# Mutating a nanobody against a Toprim domain protein

The nanobody covered a largely helical, acidic surface on a Toprim domain-containing protein from Bacillaceae, where aspartates and glutamates lay beside a phenylalanine. Every structure and binding change described here came from computation, and none was observed in an experiment.

Target sequence: MEVESLPQVLIVEGKQDRKKIEKVLANKEEIICTYGTLSAFALDELIDEYMLFDRDVFIFTDTDDPGKKLRKLLNQELSHAENLFIDPKYRQVEDTPEYVLASILQSANFNVKIDYLKGSERDARN

Starting nanobody: QVQLVESGGGLVQAGDSLRLSCAASGRTSSLRTMAWFRQAPGKEREFVAAILLSRGSTYYADSVRGRFTISKDNAKNTVNLRMNSLKSEDTAIYYCAAKGPRSPGYNLEPDDFTYWGQGTQVTVSS

Modelled complex:
């Protein structure tokens, strides 16, 4: 019998954020781009389209002011969602080094490519 | 294909109420959002109200909030706009619009909507 539960999903702001996270992940994950902040109605459309009330949701938005506003909106409607944060010095997910992203994602129990864990170690070598 | 037909327009006096209806036919099960737009002479088409068909969530332009109510009648495949306390500035051609999943965007702009009715005239005299 097929498993009834829907796969987990990450929410990011843009395509470059998605691309960078996809590069680091070992498994194919569903990653939704909002393309910036959303009105409350746009969020309802997104929740309906992707069935977000029925899925494990991970919010991985930027730490700049637009990203903080988007995160607040998402958390207000998706109280079950988990939050992933980058160090504010990077400001944006797309600007965060791959080995840093790998560490964050691994700590949230995502499977990450081994090369990016070794990449963190290899920075000390050079 | 989806077809949308508006009805209920007319000439009324300021302060009066009017009810617009939009009947949808064709492949309506693919629709997710229906909305009303309006266009006054010499102006761009502007958003009035929207409803998410699955859950009934609604959203209104600031200029009509509290005076207009959008609703759906699933049995008749219609969306209605009840317009109370009409003002002369509400004079316009009112258009019904609809979109399905994976529409161009989550903004409530004319370009985000795939299907359009031909419009119904509402004229509010002093």
């Amino acid at each position: 019998m097929e498993v009834e539960s829907l796969p987990q999903v990450l929410i990011v702001e843009g395509k470059q954020d998605r691309k960078k996270i996809e590069k680091v992940l070992a498994n194919k994950e569903e990653i939704i781009c909002t393309y910036g902040t959303l009105s409350a109605f746009a969020l309802d459309e997104l929740i309906d389209e992707y069935m977000l009330f029925d899925r494990d949701v991970f919010i991985f938005t930027d730490t700049d002011d637009p990203g903080k506003k988007l995160r607040k909106l998402l958390n207000q409607e998706l109280s079950h969602a988990e939050n992933l944060f980058i160090d504010p010095k990077y400001r944006q997910v797309e600007d965060t080094p791959e080995y840093v992203l790998a560490s964050i994602l691994q700590s949230a129990n995502f499977n990450v490519k081994i090369d990016y864990l070794k990449g963190s170690e290899r920075d000390a070598r050079n | 294909q989806v077809q949308l037909v508006e009805s209920g327009g007319g000439l009324v006096q300021a302060g009066d109420s009017l009810r617009l209806s939009c009947a949808a036919s064709g492949r309506t099960s693919s629709l997710r959002t229906m909305a009303w737009f309006r266009q006054a002479p010499g102006k761009e088409r502007e958003f009035v109200a929207a409803i998410l068909l699955s859950r009934g969530s609604t959203y209104y332009a600031d200029s009509v909030r509290g005076r207009f109510t959008i609703s759906k009648d699933n049995a008749k495949n219609t969306v209605n706009l009840r317009m109370n306390s009409l003002k002369s500035e509400d004079t316009a051609i009112y258009y019904c619009a609809a979109k399905g999943p994976r529409s161009p965007g989550y903004n409530l702009e004319p370009d985000d909507f795939t299907y359009w009715g031909q419009g119904t005239q509402v004229t509010v005299s002093s």

Residues are numbered sequentially along each chain, with no antibody numbering scheme. At the start, binder A50, L52, Y59 and L108 surrounded target F41. Binder R32 and K99 formed salt bridges with target D48 and E45, respectively, and binder Y106 hydrogen-bonded to target E49. All mutations were in the binder, and each design was compared with its parent, the best design up to that point.

## Design 1: L52I/L108D

Following L52I/L108D, the target was predicted to be bound about as well as by the parent. In CDR2, isoleucine kept leucine's packing against target F41, D44, E45 and D48. In CDR3, D108 gave up the contact with target F41, while binder Y59 gained contacts with target A40 and D44. These changes may have balanced out, and the parent was kept.

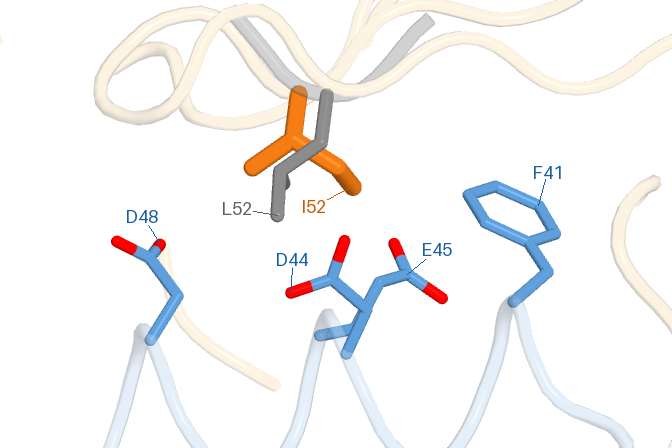
L52I beside target F41, D44, E45 and D48, with the old side chain gray, the new one orange and target residues blue. Only one of the repeated predictions is pictured each time, with dashes for its possible hydrogen bonds; the text goes by what most predictions agree on, which may be fewer bonds.

## Design 2: S54Y

For the S54Y variant, the predicted strength of binding shrank. Serine in CDR2 had hydrogen-bonded to target D48, and the much larger tyrosine may have been hard to accommodate in this parent. The variant could not be placed reliably on the target, so that explanation was tentative. The parent stayed.

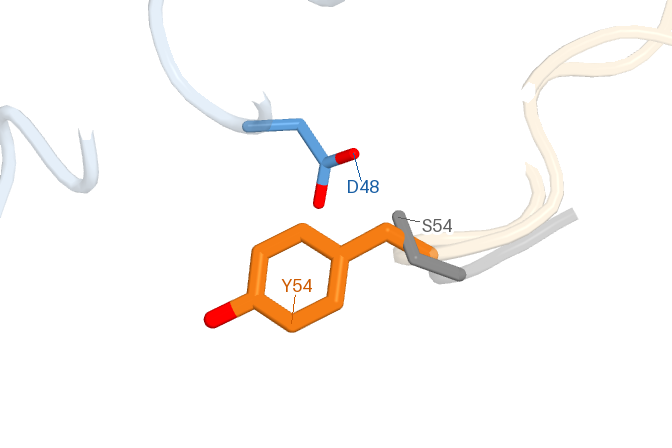
S54Y near target D48, with the variant laid onto the parent's pose.

## Design 3: L52F/T58L

L52F/T58L rendered the nanobody a weaker predicted binder and was dropped. Both positions lay in CDR2, where L52 nestled against target F41, D44, E45 and D48, and T58 only grazed target F41. A rigid ring at 52 might have crowded the site, but the modelled complex was uncertain and the two mutations were not separated.

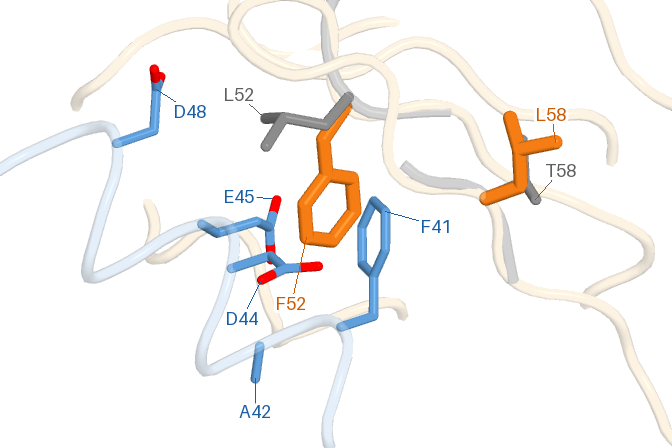
L52F/T58L laid onto the parent's pose, with target F41, A42, D44, E45 and D48.

## Design 4: L108H

L108H outperformed the parent in predicted binding and was carried forward. Histidine lay against target F41, just as leucine had. A polar ring might suit an aromatic partner bordered by acids, but the contacts themselves did not explain the gain.

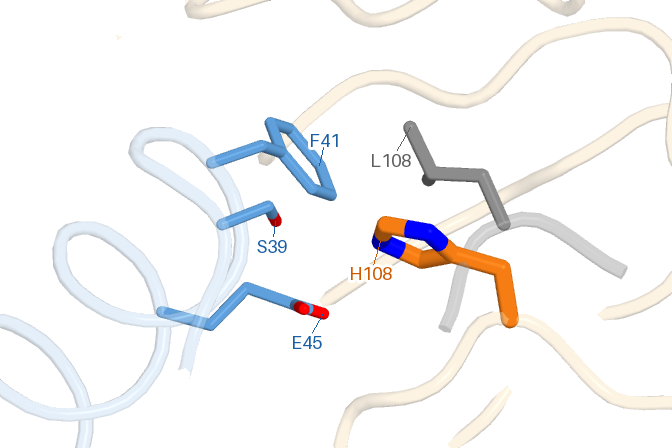
L108H beside target S39, F41 and E45.

## Design 5: R32K/R55W

The R32K/R55W mutant was predicted to be strongly affinity-reducing. In the parent, R32 in CDR1 formed a salt bridge with target D48, hydrogen-bonded to its backbone and lay against target E49. R55 in CDR2 paired with target D44. Lysine kept a positive charge while tryptophan removed one, a plausible cost on an acidic surface. No dependable pose emerged, and the parent was retained.

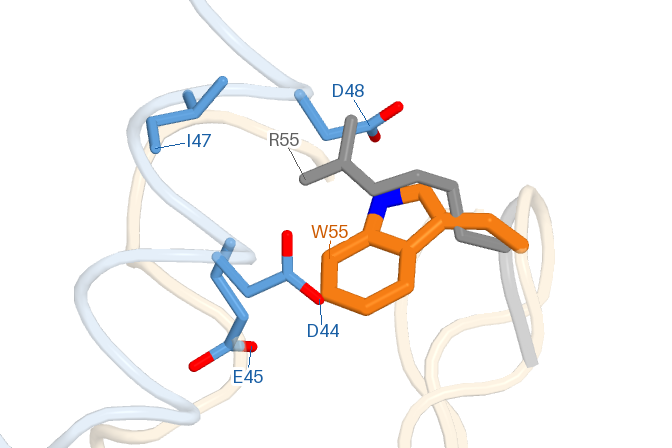
R55W laid onto the parent's pose, with target D44, E45, I47 and D48.

## Design 6: Y59F/S103L

Engineered into the parent, Y59F/S103L loosened predicted binding and was set aside. Y59 in CDR2 had rested on target F41, while S103 in CDR3 just brushed target E49. Each mutation removed a hydroxyl near a polar surface, but with the binding geometry in doubt, neither could be singled out.

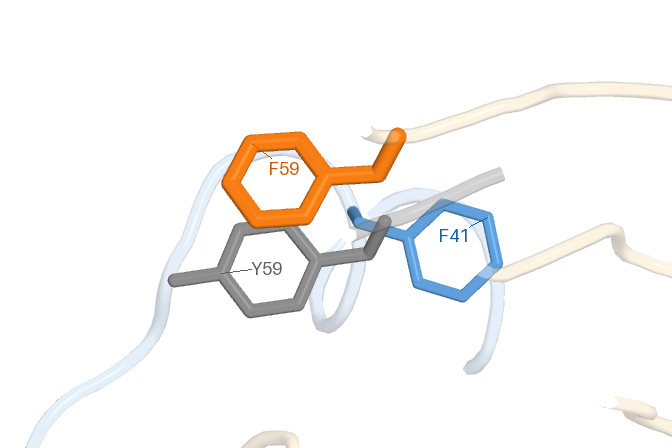
Y59F beside target F41.

## Design 7: R32N/R55F/S103K/H108I

Following R32N/R55F/S103K/H108I, the target was expected to be bound far more weakly. The mutations removed the arginines paired with target D48 and D44 and replaced the histidine on target F41. A lysine at 103, where serine had skimmed target E49, apparently could not compensate. The variant's placement was unreliable, and none of the four was kept.

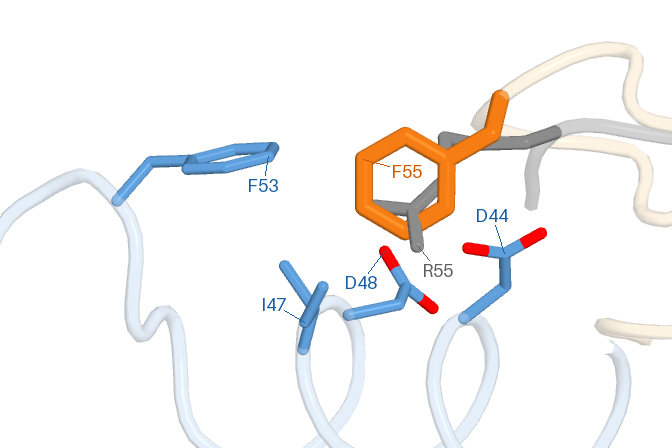
R55F with target D44, I47, D48 and F53.

## Design 8: S54Y/N107G

For the S54Y/N107G variant, predicted binding strength grew, making it the new parent. Y54 traded serine's hydrogen bond to target D48 for packing against it. In CDR3, N107 had lacked a stable contact, whereas the G107 backbone hydrogen-bonded to target E45. Binder R55 reached target F53 and binder Y59 engaged target D44, although binder R32 lost its salt bridge and binder T33 and L52 each lost some packing.

S54Y alone had fared worse in design 2, so its effect probably depended on context, here the flexible G107, the inherited H108 or both.

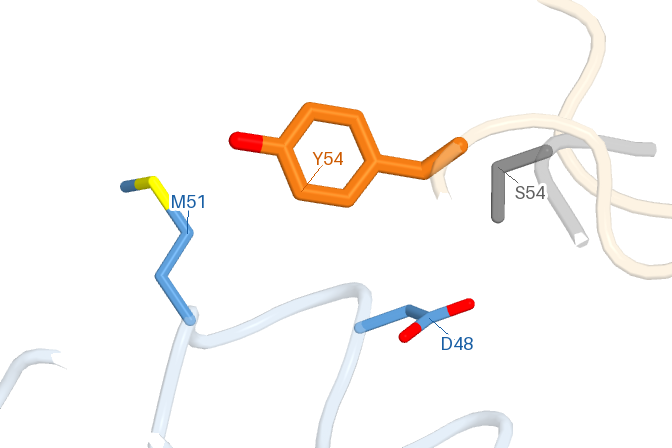
S54Y beside target D48 and M51.

## Design 9: R32K/Y59W

R32K/Y59W rendered the nanobody a more potent predicted binder, and both mutations were carried forward. R32 no longer had a lasting partner, but K32 formed a salt bridge with target E49. W59 kept tyrosine's packing on target A40, F41 and D44 and a hydrogen bond to the last, using a broader ring. Binder Y54 also added hydrogen bonds to target D48 and D54. Either mutation could have driven the gain.

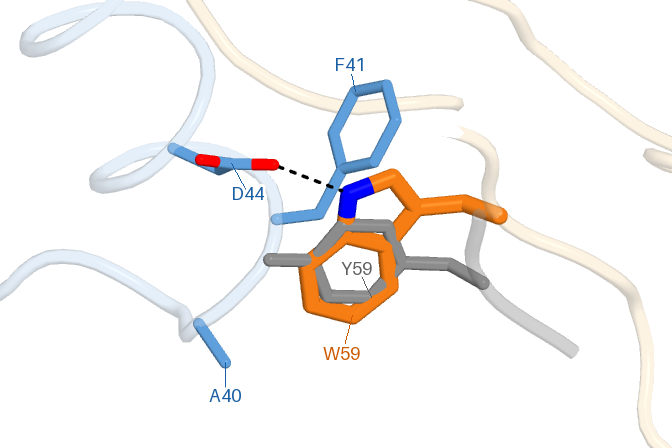
Y59W beside target A40, F41 and D44.

## Design 10: Y106K/H108L

Y106K/H108L roughly matched the parent in predicted binding and was not adopted. Y106 in CDR3 had spread across target A42, E45, L46 and E49, hydrogen-bonding to the last. K106 instead reached the backbone of target T34, and L108 still lay on target F41. Binder G107 lost its hydrogen bond and binder A50 its packing. Added positive charge near an acidic patch may have offset these losses.

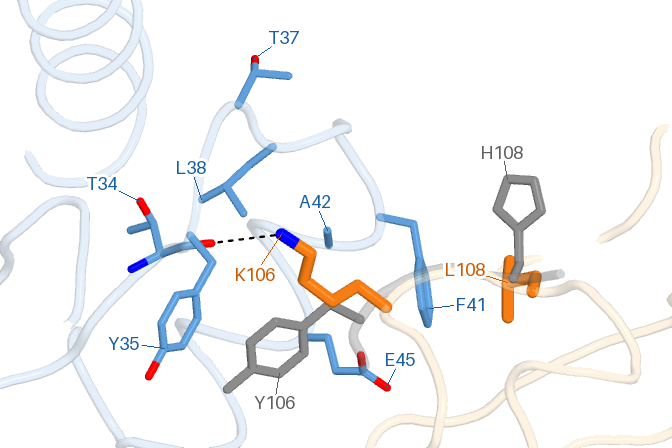
Y106K/H108L with target T34, Y35, T37, L38, F41, A42 and E45.

## Design 11: W59Y/K99A

The W59Y/K99A mutant was computed to be sharply affinity-reducing and was discarded. W59 had covered target A40, F41 and D44, while K99 in CDR3 formed a salt bridge with target E45. Tyrosine had served at 59 in earlier parents, so losing the lysine seemed the likelier cause. That remained an inference, especially as no trustworthy complex was obtained.

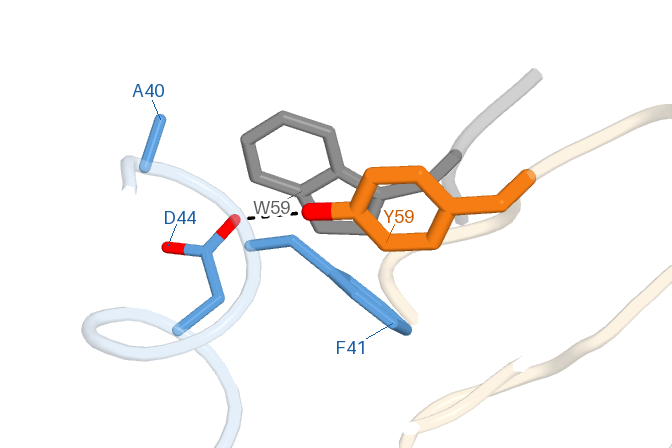
W59Y with target A40, F41 and D44.

## Design 12: K32F/Y54S

Introduced into the parent, K32F/Y54S greatly loosened predicted binding. F32 could not form lysine's salt bridge with target E49 and only skimmed the nearby acids. S54 kept a backbone hydrogen bond to target D48 but lost tyrosine's packing on target D48 and M51 and its hydrogen bond to target D54. Both losses plausibly mattered, and the parent stayed.

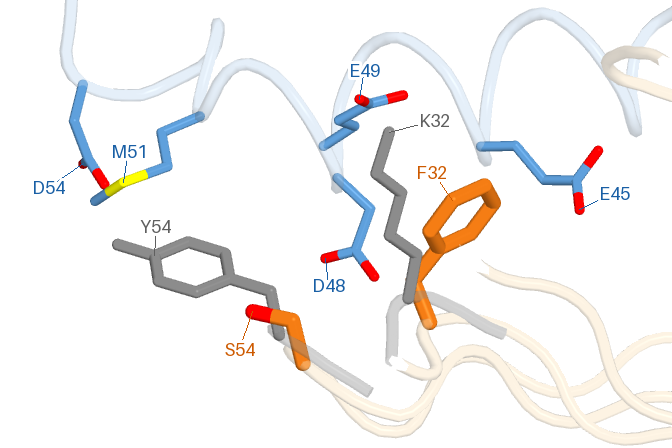
K32F/Y54S with target E45, D48, E49, M51 and D54.

## Design 13: R55L/W59N

Following R55L/W59N, the target was predicted to be bound much less well, so neither mutation was kept. Leucine preserved arginine's packing on target D48 and F53 but not its salt bridges with target D44 and D48. The small N59 touched only target F41, giving up target A40 and D44. Binder S57 also lost its hydrogen bond to target D44, leaving that acid stripped of partners, a likely cost.

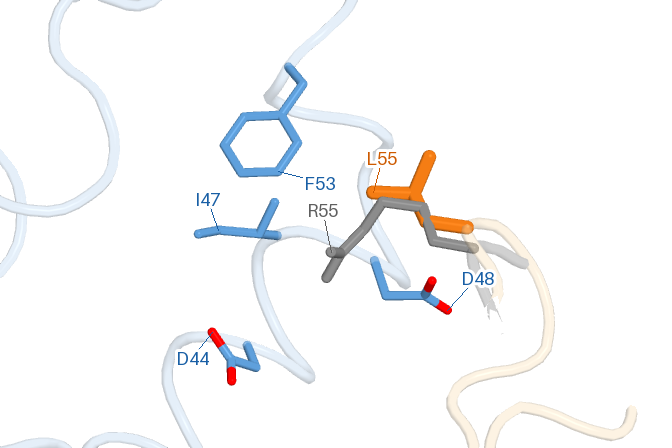
R55L with target D44, I47, D48 and F53.

## Design 14: S29D/P101K/Y106K/H108L

For the S29D/P101K/Y106K/H108L variant, modelled binding strength rose, and it became the parent. K106 exchanged tyrosine's contacts for hydrogen bonds to the backbone of target T34 and Y35, while L108 stayed on target F41. Position 29 in CDR1 made no persistent contact before or after. In CDR3, K101 grazed target E49, and neighbouring binder R102 gained a backbone hydrogen bond to that glutamate.

Y106K/H108L had been neutral in the same parent, so adding S29D/P101K made the difference. Replacing proline may have let CDR3 settle closer, although that pair was not separated.

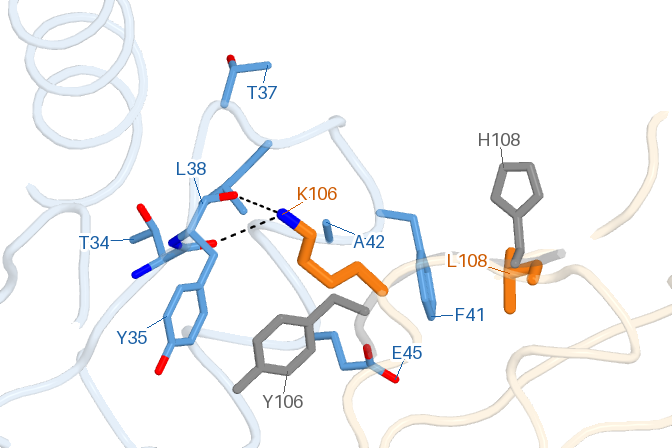
Y106K/H108L with target T34, Y35, T37, L38, F41, A42 and E45.

## Design 15: R55G

R55G rendered the nanobody a far less potent predicted binder and was dropped. Glycine kept the backbone hydrogen bond to target D48 but lost the packing on target D48 and F53, and binder R102 lost its bond to target E49. Arginine had no salt bridge in this parent. Since variants carrying tryptophan, phenylalanine or leucine here had also fared poorly, both its reach and its overall positive charge probably helped.

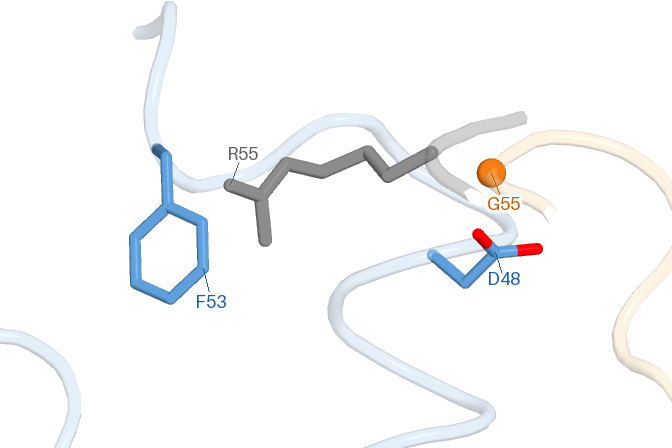
R55G beside target D48 and F53.

## Design 16: R102P

R102P fell far short of the parent in predicted binding and was not retained. Proline lay against target E45 and E49, but the backbone hydrogen bond to target E49 disappeared, and binder K32 lost its packing on both glutamates. Proline lacks a backbone NH, restricts loop shape and carries no charge, any of which could have contributed.

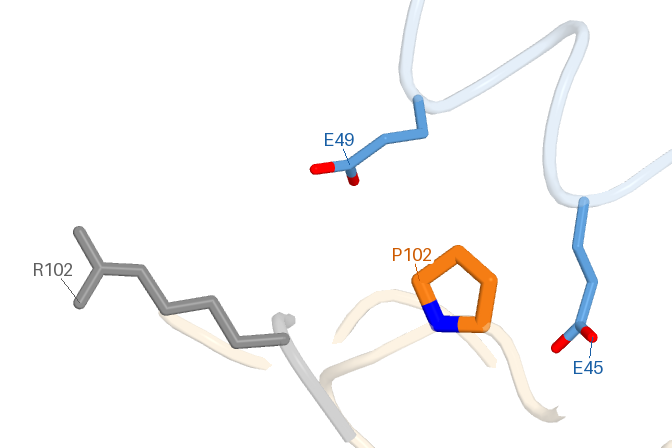
R102P with target E45 and E49, with the parent laid onto the new pose.

## Design 17: L52K/G107V

The L52K/G107V mutant was predicted to be severely affinity-reducing, and the parent stood. L52 had sat between target F41 and the acids D44, E45 and D48, while G107 lightly touched target F41. Lysine may have suited that snug position poorly despite the nearby negative charge, and valine may have strained CDR3. The pose was too uncertain to tell.

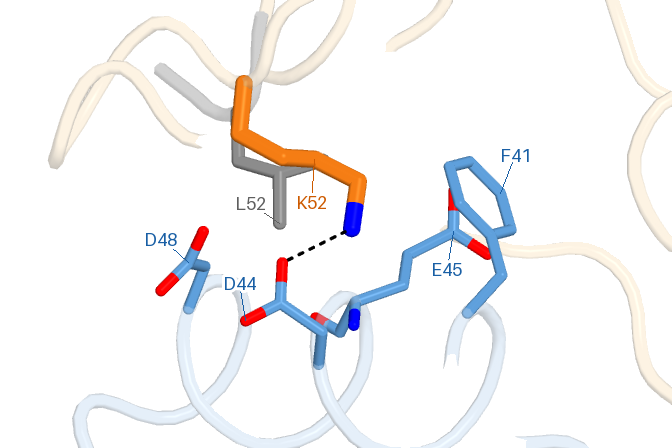
L52K with target F41, D44, E45 and D48.

## The resulting nanobody

Design 14 was the best overall, with far stronger predicted binding than the starting nanobody and a confidently modelled interface. It carried S29D/R32K/S54Y/Y59W/P101K/Y106K/N107G, and position 108 had returned to leucine.

Final sequence: QVQLVESGGGLVQAGDSLRLSCAASGRTDSLKTMAWFRQAPGKEREFVAAILLYRGSTWYADSVRGRFTISKDNAKNTVNLRMNSLKSEDTAIYYCAAKGKRSPGKGLEPDDFTYWGQGTQVTVSS

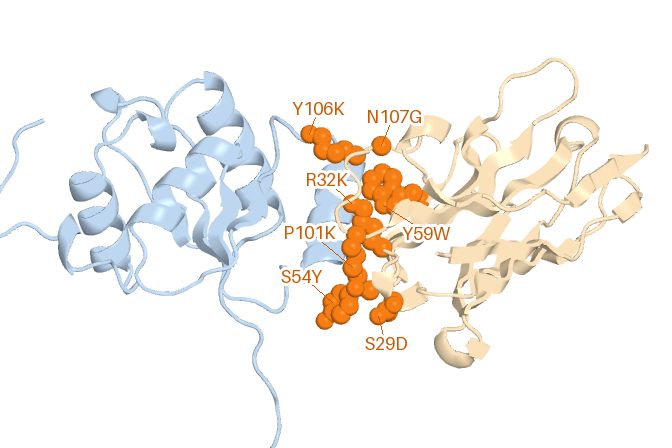
The whole final complex, with the target pale blue, the binder pale orange and side chains that differ from the start as orange spheres.

## What this target wants from a binder

The predictions favored a hydrophobic cover for target F41, made of an aliphatic side chain at binder position 52, a large hydrogen-bonding aromatic at 59, and leucine or histidine at 108. Around it, they favored positive and polar partners for the target's acids: binder K32 for E49, binder K99 and T33 for E45, and binder S57 and W59 for D44.

In CDR2, the preferred residues were R55, lying across target D48 and F53, and, in a suitable background, Y54 reaching target M51 and D54. In CDR3, the best design had G107, a backbone hydrogen bond from R102 to target E49, and K106 on the backbone of target T34 and Y35.

The clearest mutations to avoid were R55G and R102P, each a large predicted loss on its own. Combined mutations also argued, less directly, against removing the positive charge at binder 32 or 99, shrinking the ring at 59, or putting phenylalanine or lysine at 52.